Mutating an antibody Fv against a Neisseria H-type lectin domain

The starting design is an antibody Fv directed at an H-type lectin domain-containing protein from Neisseria, possibly just one domain of it.

Target: MTLVERFKLFVDAVAAQFKAQEAEIIAIKTAANGGKKEYREVYVPRGSIKFHEGNSNNKWITIPFDVPFSERPMVNVVLDIQDPTIRISYVGNITTEGFDIGINYAPSLNGLWYQAWIVDK

Starting design: VH: QVQLQQPGAEVVKPGASVRLSCKASGYDIKYYYMNWVKQRPGQGLEWIGNIDPDDGKTNHNEKFKSKATLTADTSSSTAYMQLSSLTSDDSAVYYCARSVKYRIKFYYWGQGTTLTVSS VL: DVQMTQSPASLSVSVGETVTITCRASENIYNELAWYQQKQGKSPQLLVYAATNLVAGVPSRFSGSGSGTQYSLKINSLQSEDFGSYYCQHYYKLPLTFGSGTKLEIK

Computed backbone of the complex, before any changes:
Amino acid sequence: MTLVERFKLFVDAVAAQFKAQEAEIIAIKTAANGGKKEYREVYVPRGSIKFHEGNSNNKWITIPFDVPFSERPMVNVVLDIQDPTIRISYVGNITTEGFDIGINYAPSLNGLWYQAWIVDK
Amino acid sequence: QVQLQQPGAEVVKPGASVRLSCKASGYDIKYYYMNWVKQRPGQGLEWIGNIDPDDGKTNHNEKFKSKATLTADTSSSTAYMQLSSLTSDDSAVYYCARSVKYRIKFYYWGQGTTLTVSS
Amino acid sequence: DVQMTQSPASLSVSVGETVTITCRASENIYNELAWYQQKQGKSPQLLVYAATNLVAGVPSRFSGSGSGTQYSLKINSLQSEDFGSYYCQHYYKLPLTFGSGTKLEIK
């Protein structure tokens, strides 16, 4: 084995060690979050929400993510409303950039919480 | 894919005004703020302000409130910043950057416009 | 206004070393802090948000930490591609302010 070949093997071994350490760190962080990658909980105040046009009983809300996800996430939403009637009629159109929700009564909405994450496979 | 396109350079004379543009593509600009950030050569970053393209409302860093006027045109997906009464202190790279309307941080940036104010 | 005090202003280190960059906020910013890397002649790139959340695709040798008024960015086992300037930015309230920057030079 030449000197060049021995050096290349050393460089390859160091690179493999870094990749293994990176994978281990990611696995530890994912386990700490119950297997949820890129997990975030976010409050979106009413003033930051843009409604799509519609009648008073069919309000569509587009909620952009503050930082895009690497792949399509799972999303859970809780409305912050004053009215004792709780309404979520639709959650969908989920992309790496955001999601839509539809609600029946927008004037009582103070904001919403969402949870979003990528499930570790 | 989200892209913010800015002209590479502008050269203007002292005392004049210039309007810098930021053309957005790959998303609907009404759901996001467009922010502007100044960087003088070899120096740090300064937030100038932002605009909500949907209703035209702006927020300014007080330092730039009289210097910078922010506008947007949703039909062309373009945000604008007009800088007035230009001096050599205005020579800098100006970035546009998209944010959501809360927890304002910048994942998507334009490539910046280098503004040179010279006689 | 929230003032961000960033240190050091510059740092000359060798590949493989570990570096720590710090930012102090003039008031509690409740982990609403981002870190950016800027290569010469390029736009800044978001590395960390919410003080500790690494942007997807950023190498795990980068880590953010801190709370309250004290925050840090750590780079383990520095690589040649890590040189450039680093900035913190709070987003707790307006106006948004950046730290003065740290220029990281490879020895």
């Amino acid at each position: 084995m030449t000197l060049v070949e021995r050096f290349k093997l050393f460089v390859d071994a160091v690179a493999a060690q870094f990749k293994a350490q990176e994978a281990e760190i990611i696995a530890i962080k994912t386990a700490a979050n119950g297997g949820k990658k890129e997990y975030r909980e976010v409050y979106v105040p009413r003033g930051s929400i843009k409604f799509h046009e519609g009648n008073s009983n069919n309000k569509w809300i587009t909620i952009p993510f503050d930082v895009p996800f690497s792949e399509r996430p799972m999303v859970n939403v809780v409305l912050d409303i004053q009215d004792p009637t709780i309404r979520i009629s639709y959650v969908g159109n989920i992309t790496t950039e955001g999601f839509d929700i539809g609600i029946n009564y927008a004037p009582s909405l103070n904001g919403l919480w969402y949870q979003a994450w990528i499930v570790d496979k | 894919q989200v892209q913010l396109q800015q002209p590479g350079a502008e050269v203007v004379k002292p005392g004049a005004s210039v309007r810098l543009s930021c053309k957005a593509s790959g998303y609907d600009i009404k759901y996001y703020y467009m922010n502007w950030v100044k960087q003088r050569p070899g120096q740090g970053l300064e937030w100038i302000g932002n605009i909500d393209p949907d209703d035209g409302k702006t927020n300014h860093n007080e330092k730039f409130k009289s210097k910078a006027t922010l506008t947007a045109d949703t039909s062309s997906s373009t945000a604008y910043m007009q800088l007035s009464s230009l001096t050599s202190d205005d020579s800098a790279v100006y970035y546009c950057a998209r944010s959501v309307k809360y927890r304002i941080k910048f994942y998507y940036w334009g490539q910046g416009t280098t503004l040179t104010v010279s006689s | 206004d929230v003032q961000m005090t960033q240190s050091p202003a510059s740092l000359s280190v060798s590949v493989g070393e570990t570096v720590t960059i710090t930012c102090r906020a003039s008031e509690n910013i409740y982990n609403e802090l981002a870190w950016y890397q800027q290569k010469q002649g390029k736009s800044p790139q978001l590395l960390v948000y919410a003080a500790t959340n690494l942007v997807a695709g950023v190498p795990s040798r980068f880590s953010g930490s801190g709370s309250g008024t004290q925050y840090s960015l750590k780079i383990n086992s520095l690589q040649s591609e890590d040189f450039g300037s680093y900035y913190c930015q709070h987003y707790y309230k307006l106006p948004l302010t950046f730290g003065s920057g740290t220029k990281l030079e490879i020895k």

HC and LC mark the antibody's heavy and light chains, each numbered sequentially. All structures and binding outcomes here are computed, not measured.

HC CDR-H3 lies across the target's strand residues Val42, Val44 and Pro64 and its Asp66–Pro68 loop. CDR-H1 and CDR-H2 meet target Lys50, while the LC reaches target Arg40 and Val67. Each mutant is compared with the working design, the best so far.

HC Tyr32 rests on target Pro64, HC Asp54 pairs with target Lys50, and HC Tyr107 and Tyr108 cover target Pro68, the latter also hydrogen-bonding to target Glu97. Does HC Tyr32→Arg/Asp54→Glu/Tyr107→Pro/Tyr108→His reduce predicted affinity?

Prediction: Yes, it seems to fall sharply, and no reliable pose emerges. Removing three tyrosines may leave the target's prolines poorly covered.

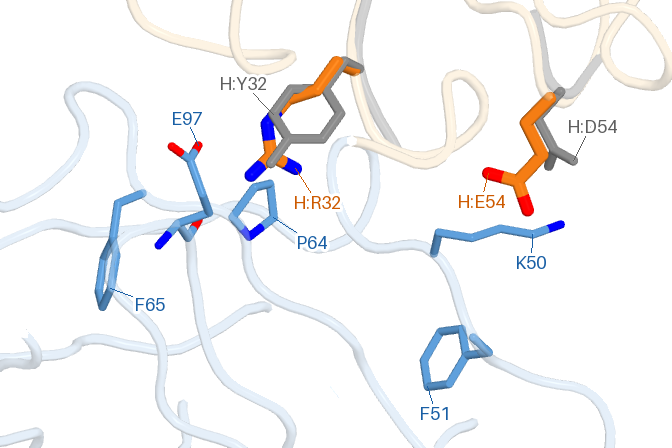
HC Tyr32→Arg/Asp54→Glu overlaid on the earlier pose near target Lys50, Pro64 and Glu97, with old side chains gray, new ones orange and target residues blue. In every panel, a dashed line is a polar contact in that particular model; a bond that most other predictions lack is treated as absent in the text.

HC Lys105 forms a salt bridge with target Asp66 and touches target Val67; LC Tyr30 has no steady contact. Claim: HC Lys105→Pro/LC Tyr30→Arg leaves predicted binding about equal. True or false?

Prediction: False; the mutant fares far worse, with no dependable placement. Proline restricts the backbone and could distort CDR-H3.

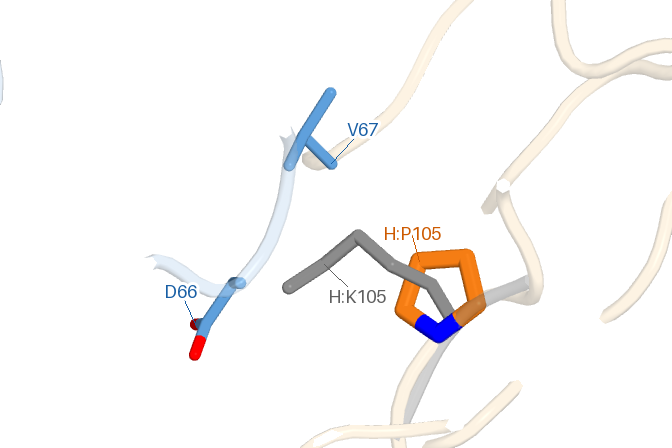
HC Lys105→Pro beside target Asp66 and Val67.

HC Tyr31 lies against target Lys50, His52 and Thr62, hydrogen-bonding to the histidine. HC Lys101 touches target Ser48 and bonds to it through the backbone. Would HC Tyr31→Phe/Lys101→Pro be a stronger or weaker candidate?

Prediction: Neither; it seems equivalent and is not adopted. Both positions keep their packing but lose their hydrogen bonds, suggesting that fit matters more here. HC Tyr32 gains a bond to the target Glu97 backbone, while HC Tyr102 loses one to target Tyr114.

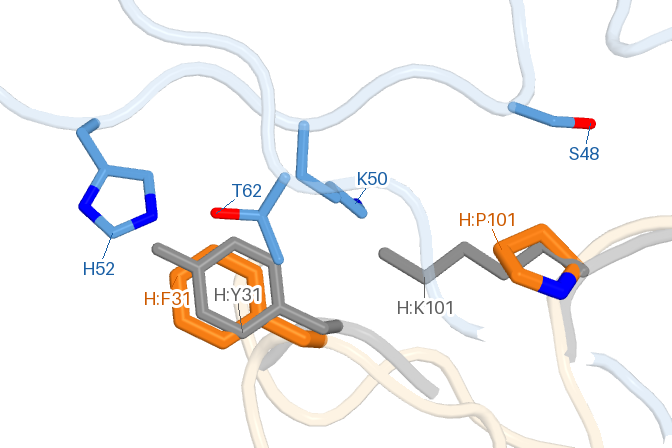
HC Tyr31→Phe/Lys101→Pro with target Ser48, Lys50, His52 and Thr62.

LC Ala56, in CDR-L2, grazes target Glu38 and Ser70, and HC Tyr31 still meets target His52. Does HC Tyr31→His/LC Ala56→Lys lower modelled affinity?

Prediction: Yes, greatly, and the pose is uncertain. The smaller, more polar histidine may pack poorly, or lysine may crowd the interface edge.

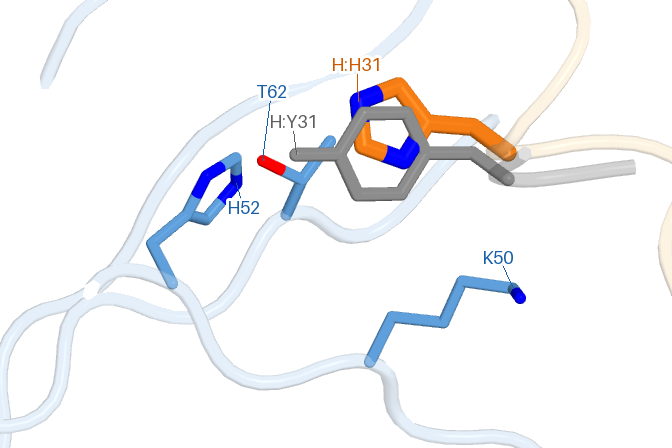
HC Tyr31→His near target Lys50, His52 and Thr62.

HC Tyr102 contacts target Val42, Val44 and Ser48 and hydrogen-bonds to target Tyr114 and the Pro64 backbone. Its neighbour HC Lys101 meets target Ser48. Would HC Lys101→Asp/Tyr102→Ser be worth keeping?

Prediction: No, expected binding declines steeply, with no trustworthy pose. Serine is probably too small to cover the target's valines.

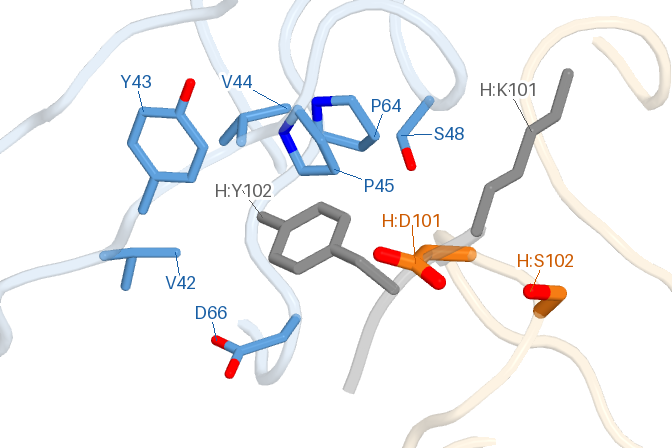
HC Lys101→Asp/Tyr102→Ser overlaid on the earlier pose near target Val42, Val44 and Ser48.

HC Val100 sits against target Pro64 and Asp66. LC framework residue Tyr49 hydrogen-bonds to target Arg40 and touches target Val67. Does HC Asp54→Tyr/Val100→Trp/Tyr107→Val/LC Tyr49→Val, which also alters the contacts with target Lys50 and Pro68, reduce predicted affinity?

Prediction: Yes, it seems to drop a long way, and no clear pose forms. Tryptophan may not fit valine's space, but any of the four could be responsible.

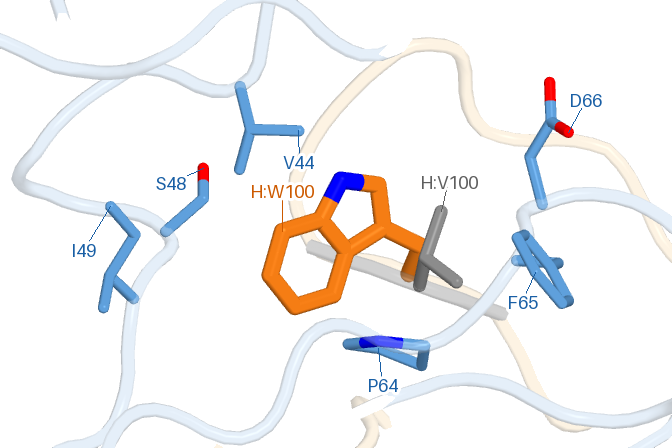
HC Val100→Trp overlaid on the earlier pose near target Val44, Pro64 and Asp66.

HC Tyr31, Tyr102, Tyr107 and Tyr108 together span target His52, Val44 and Pro68. Claim: HC Tyr31→Arg/Tyr102→Gln/Tyr107→Asp/Tyr108→Glu leaves computed binding about equal. True or false?

Prediction: False; it is much worse, without a credible pose. Polar side chains probably cannot replace the rings' packing, and the new acids may repel target Glu97.

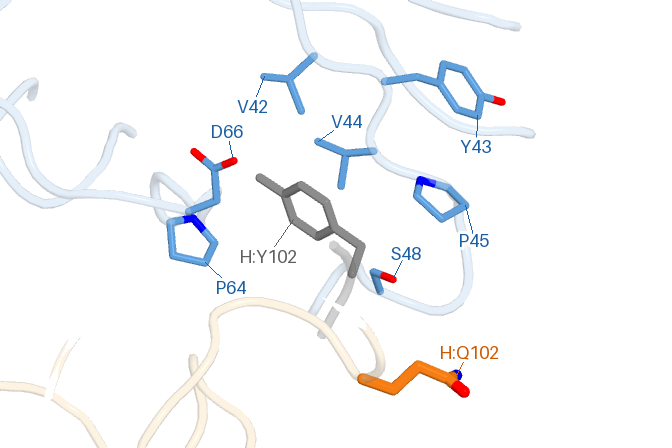
HC Tyr102→Gln overlaid on the earlier pose near target Val42, Val44 and Pro64.

HC Tyr102 covers target Val42 and Val44, and LC Tyr49 contacts target Arg40 and Val67. Would HC Tyr102→Leu/LC Tyr49→Asp be a stronger or weaker candidate?

Prediction: Weaker, it seems, though less drastically than the earlier losses. The pose is unresolved. Leucine is hydrophobic but lacks a broad ring, and aspartate likely suits target Val67 poorly.

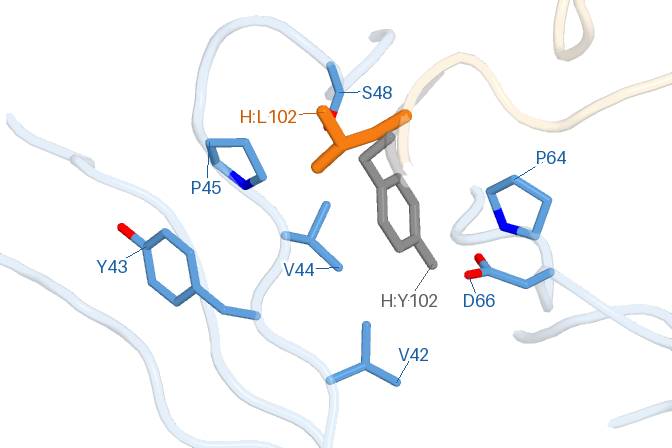
HC Tyr102→Leu near target Val42, Val44 and Pro64.

HC Val100 leans on target Pro64 and Asp66, while LC Ala56 only brushes target Glu38 and Ser70. Does HC Val100→Ser/LC Ala56→Met lower modelled affinity?

Prediction: Yes, by a wide margin, leaving the placement in doubt. Serine may give up needed hydrophobic contact, or methionine may be too long.

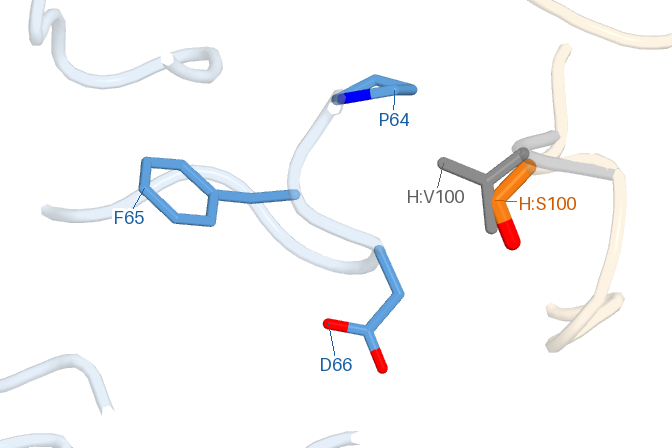
HC Val100→Ser overlaid on the earlier pose near target Pro64, Phe65 and Asp66.

HC Tyr107 rests on target Pro68, and LC Tyr49 hydrogen-bonds to target Arg40. Would HC Tyr107→Lys/LC Tyr49→Phe be worth keeping?

Prediction: No, expected binding falls heavily, with no settled pose. Phenylalanine removes only a hydroxyl, so losing the ring over the target's proline is the likelier cause.

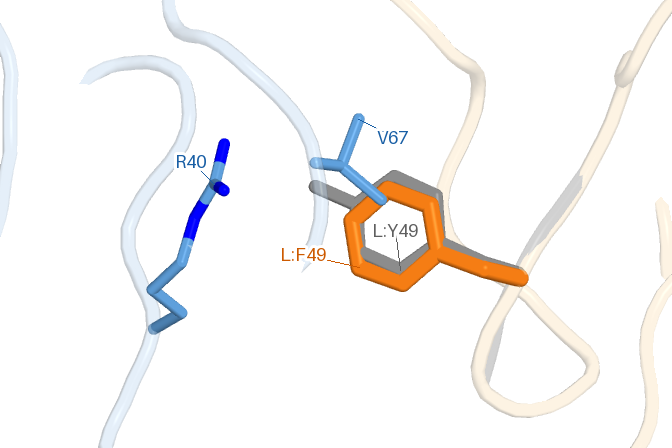
LC Tyr49→Phe overlaid on the earlier pose near target Arg40 and Val67.

HC Arg98, at the base of CDR-H3, forms a salt bridge with target Glu97, and HC Tyr31 touches target Lys50, His52 and Thr62. Does HC Tyr31→Asn/Arg98→Asn reduce predicted affinity?

Prediction: Yes, it seems far lower, and no firm pose is found. Asparagine may be too small to replace the ring, and the arginine may help support its loop.

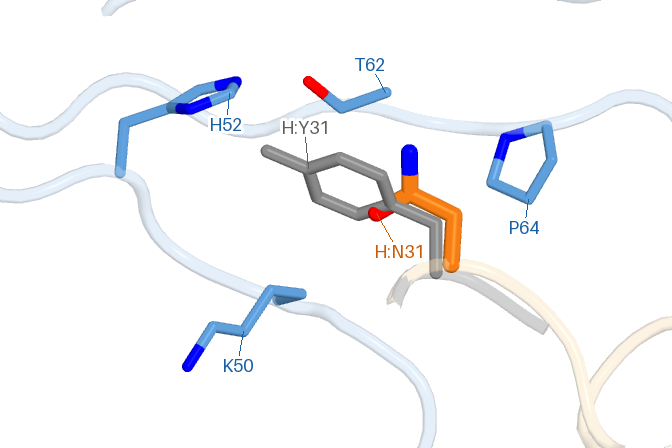
HC Tyr31→Asn overlaid on the earlier pose near target Lys50, His52 and Thr62.

HC Lys30 skims target Lys50, HC Asp54 pairs with that lysine, HC Tyr32 meets target Pro64, and LC Asn53 grazes target Tyr39. Claim: HC Lys30→Arg/Tyr32→Val/Asp54→Ser/LC Asn53→Lys leaves computed binding about equal. True or false?

Prediction: False; the mutant is better and becomes the working design. LC Lys53 hydrogen-bonds to the target Tyr39 backbone, perhaps thanks to its longer reach. HC Val32 and Ser54 keep their packing, and HC Arg30 remains marginal. HC Tyr102 gains contact with target Pro45 but loses both hydrogen bonds, and the salt bridges from HC positions 54 and 98 disappear, so the contacts only partly explain the gain.

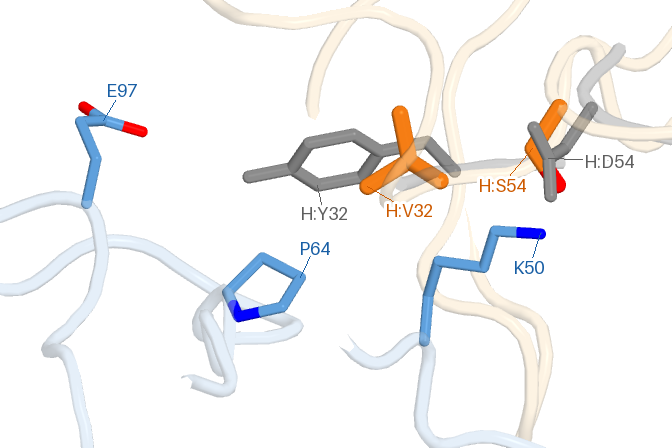
HC Tyr32→Val/Asp54→Ser with target Lys50, Pro64 and Glu97.

HC Ser54 now touches target Lys50, and HC Arg103 has only slight contact with target Tyr43. Would HC Ser54→Asp/Arg103→Ala be a stronger or weaker candidate?

Prediction: Stronger, it seems, and both mutations carry forward. HC Asp54 restores the salt bridge, while HC Ala103 just brushes target Asp66. HC Tyr102 leaves target Pro45 and bonds to the backbone of target Pro64 and Asp66. These gains apparently outweigh two like-charge approaches: HC Asp54 to target Glu53, and HC Arg30 to target Lys50.

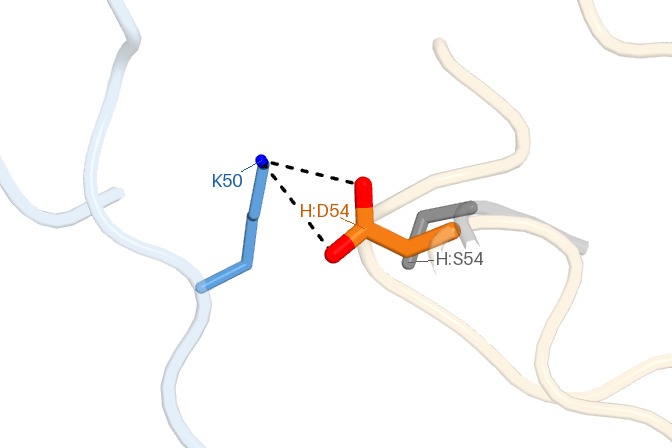
HC Ser54→Asp beside target Lys50.

HC Arg98 now only skirts target Pro64, Phe65 and Glu97, and HC Val100 contacts target Pro64 and Asp66. LC Val55 and Ala56 touch target Val67 and Ser70, respectively. Does HC Arg98→Asn/Val100→Ile/LC Val55→Ile/Ala56→Tyr lower modelled affinity?

Prediction: Yes, severely, with no convincing pose. Three enlarged side chains may overfill close contacts, or CDR-H3 may miss its arginine.

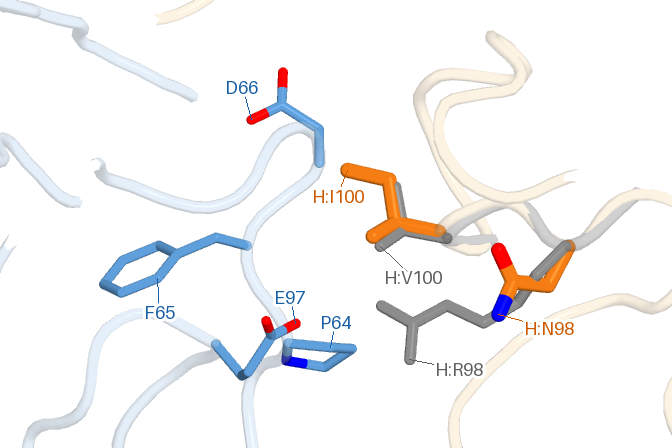
HC Arg98→Asn/Val100→Ile overlaid on the earlier pose near target Pro64, Asp66 and Glu97.

HC Arg30 sits near target Lys50, while HC Lys105 contacts target Val67 and forms a salt bridge with target Asp66. Would HC Arg30→Thr/Lys105→Leu be worth keeping?

Prediction: Yes, expected binding improves, making this the working design. HC Thr30 touches and hydrogen-bonds to target Lys50, plausibly replacing repulsion with attraction. HC Leu105 hardly reaches the target, so the salt bridge there appears dispensable.

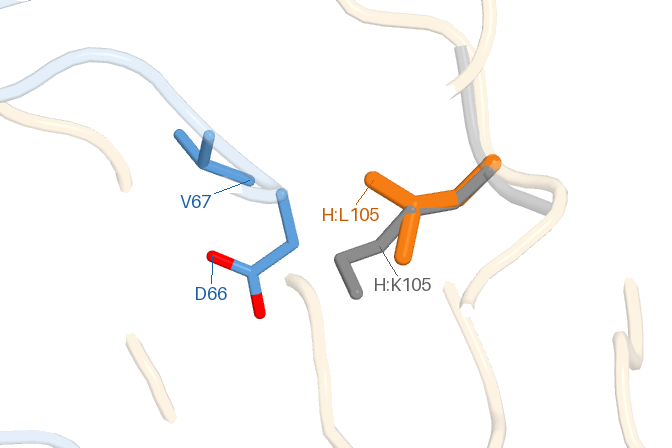
HC Lys105→Leu beside target Asp66 and Val67.

HC Asp54 pairs with target Lys50, and HC Arg98 lightly contacts target Glu97. Does HC Asp54→Trp/Arg98→Ser reduce predicted affinity?

Prediction: Yes, it seems to plunge, and the pose is unreliable. Tryptophan removes the charge pair and may crowd the lysine. The arginine may also have a structural role that its sparse contacts don't reveal.

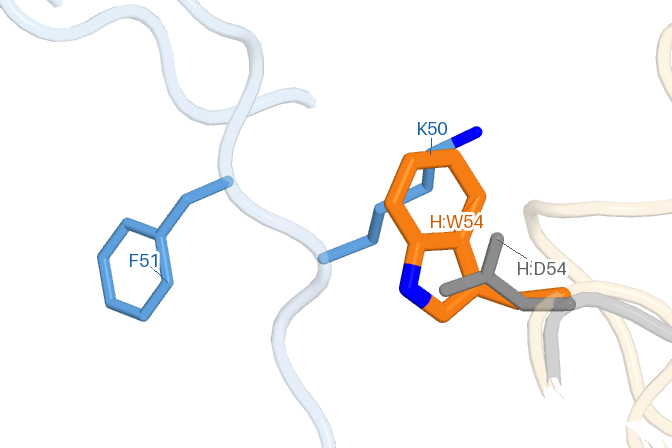
HC Asp54→Trp overlaid on the earlier pose near target Lys50 and Phe51.

HC Tyr102 now contacts target Val42, Val44, Ser48, Asp66 and Tyr114, hydrogen-bonding to the last and to the target's backbone. LC Tyr49 still bonds to target Arg40. Claim: HC Tyr102→Trp/LC Tyr49→Phe leaves computed binding about equal. True or false?

Prediction: True, so the working design stays. HC Trp102 lies against target Val44, Ser48, Ile63 and Pro64, and LC Phe49 against target Arg40 and Val67. Both positions lose their hydrogen bonds, as does HC Lys101, suggesting that aromatic packing can compensate.

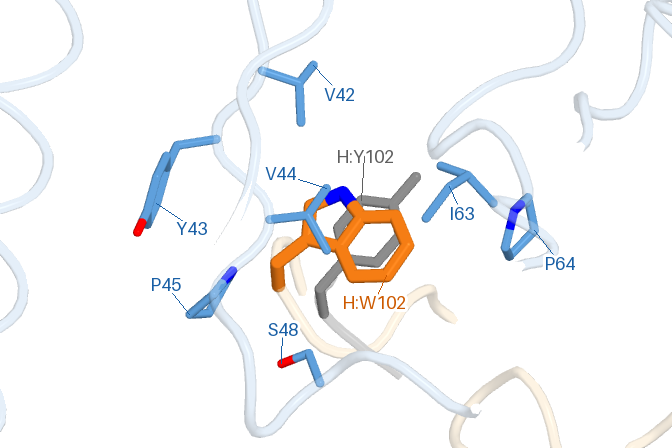
HC Tyr102→Trp near target Val44, Ser48, Ile63 and Pro64.

The best design overall carries HC Lys30→Thr/Tyr32→Val/Arg103→Ala/Lys105→Leu and LC Asn53→Lys. It is predicted to bind far better than the start, with a confidently modelled interface.

Final design: VH: QVQLQQPGAEVVKPGASVRLSCKASGYDITYVYMNWVKQRPGQGLEWIGNIDPDDGKTNHNEKFKSKATLTADTSSSTAYMQLSSLTSDDSAVYYCARSVKYAILFYYWGQGTTLTVSS VL: DVQMTQSPASLSVSVGETVTITCRASENIYNELAWYQQKQGKSPQLLVYAATKLVAGVPSRFSGSGSGTQYSLKINSLQSEDFGSYYCQHYYKLPLTFGSGTKLEIK

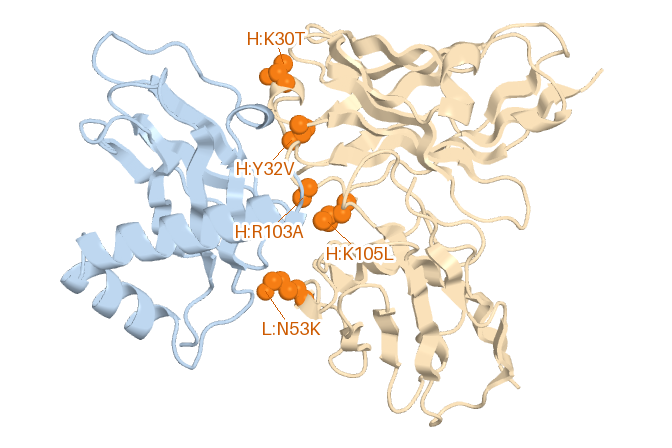
The final complex, with the target pale blue, the binder pale orange and side chains that differ from the start as orange spheres.

Because every mutant combines mutations, each position's preferences are inferred. The predictions favor aromatic rings at HC 102 over target Val44, HC 31 against target His52, HC 107 and 108 over target Pro68, and LC 49 by target Arg40 and Val67. Tyrosine's hydroxyl seems optional at HC 31, HC 102 and LC 49. Target Lys50 appears to suit threonine at HC 30 and aspartate at HC 54. Valines at HC 32 and 100 fit target Pro64, and lysine at LC 53 reaches the target Tyr39 backbone.

The predictions argue against removing those rings, placing positive charge or bulky aromatics beside target Lys50, and putting proline at HC 105. They also favor leaving HC Arg98, HC Val100 and LC Ala56 alone, since every mutant that alters one of them fares far worse.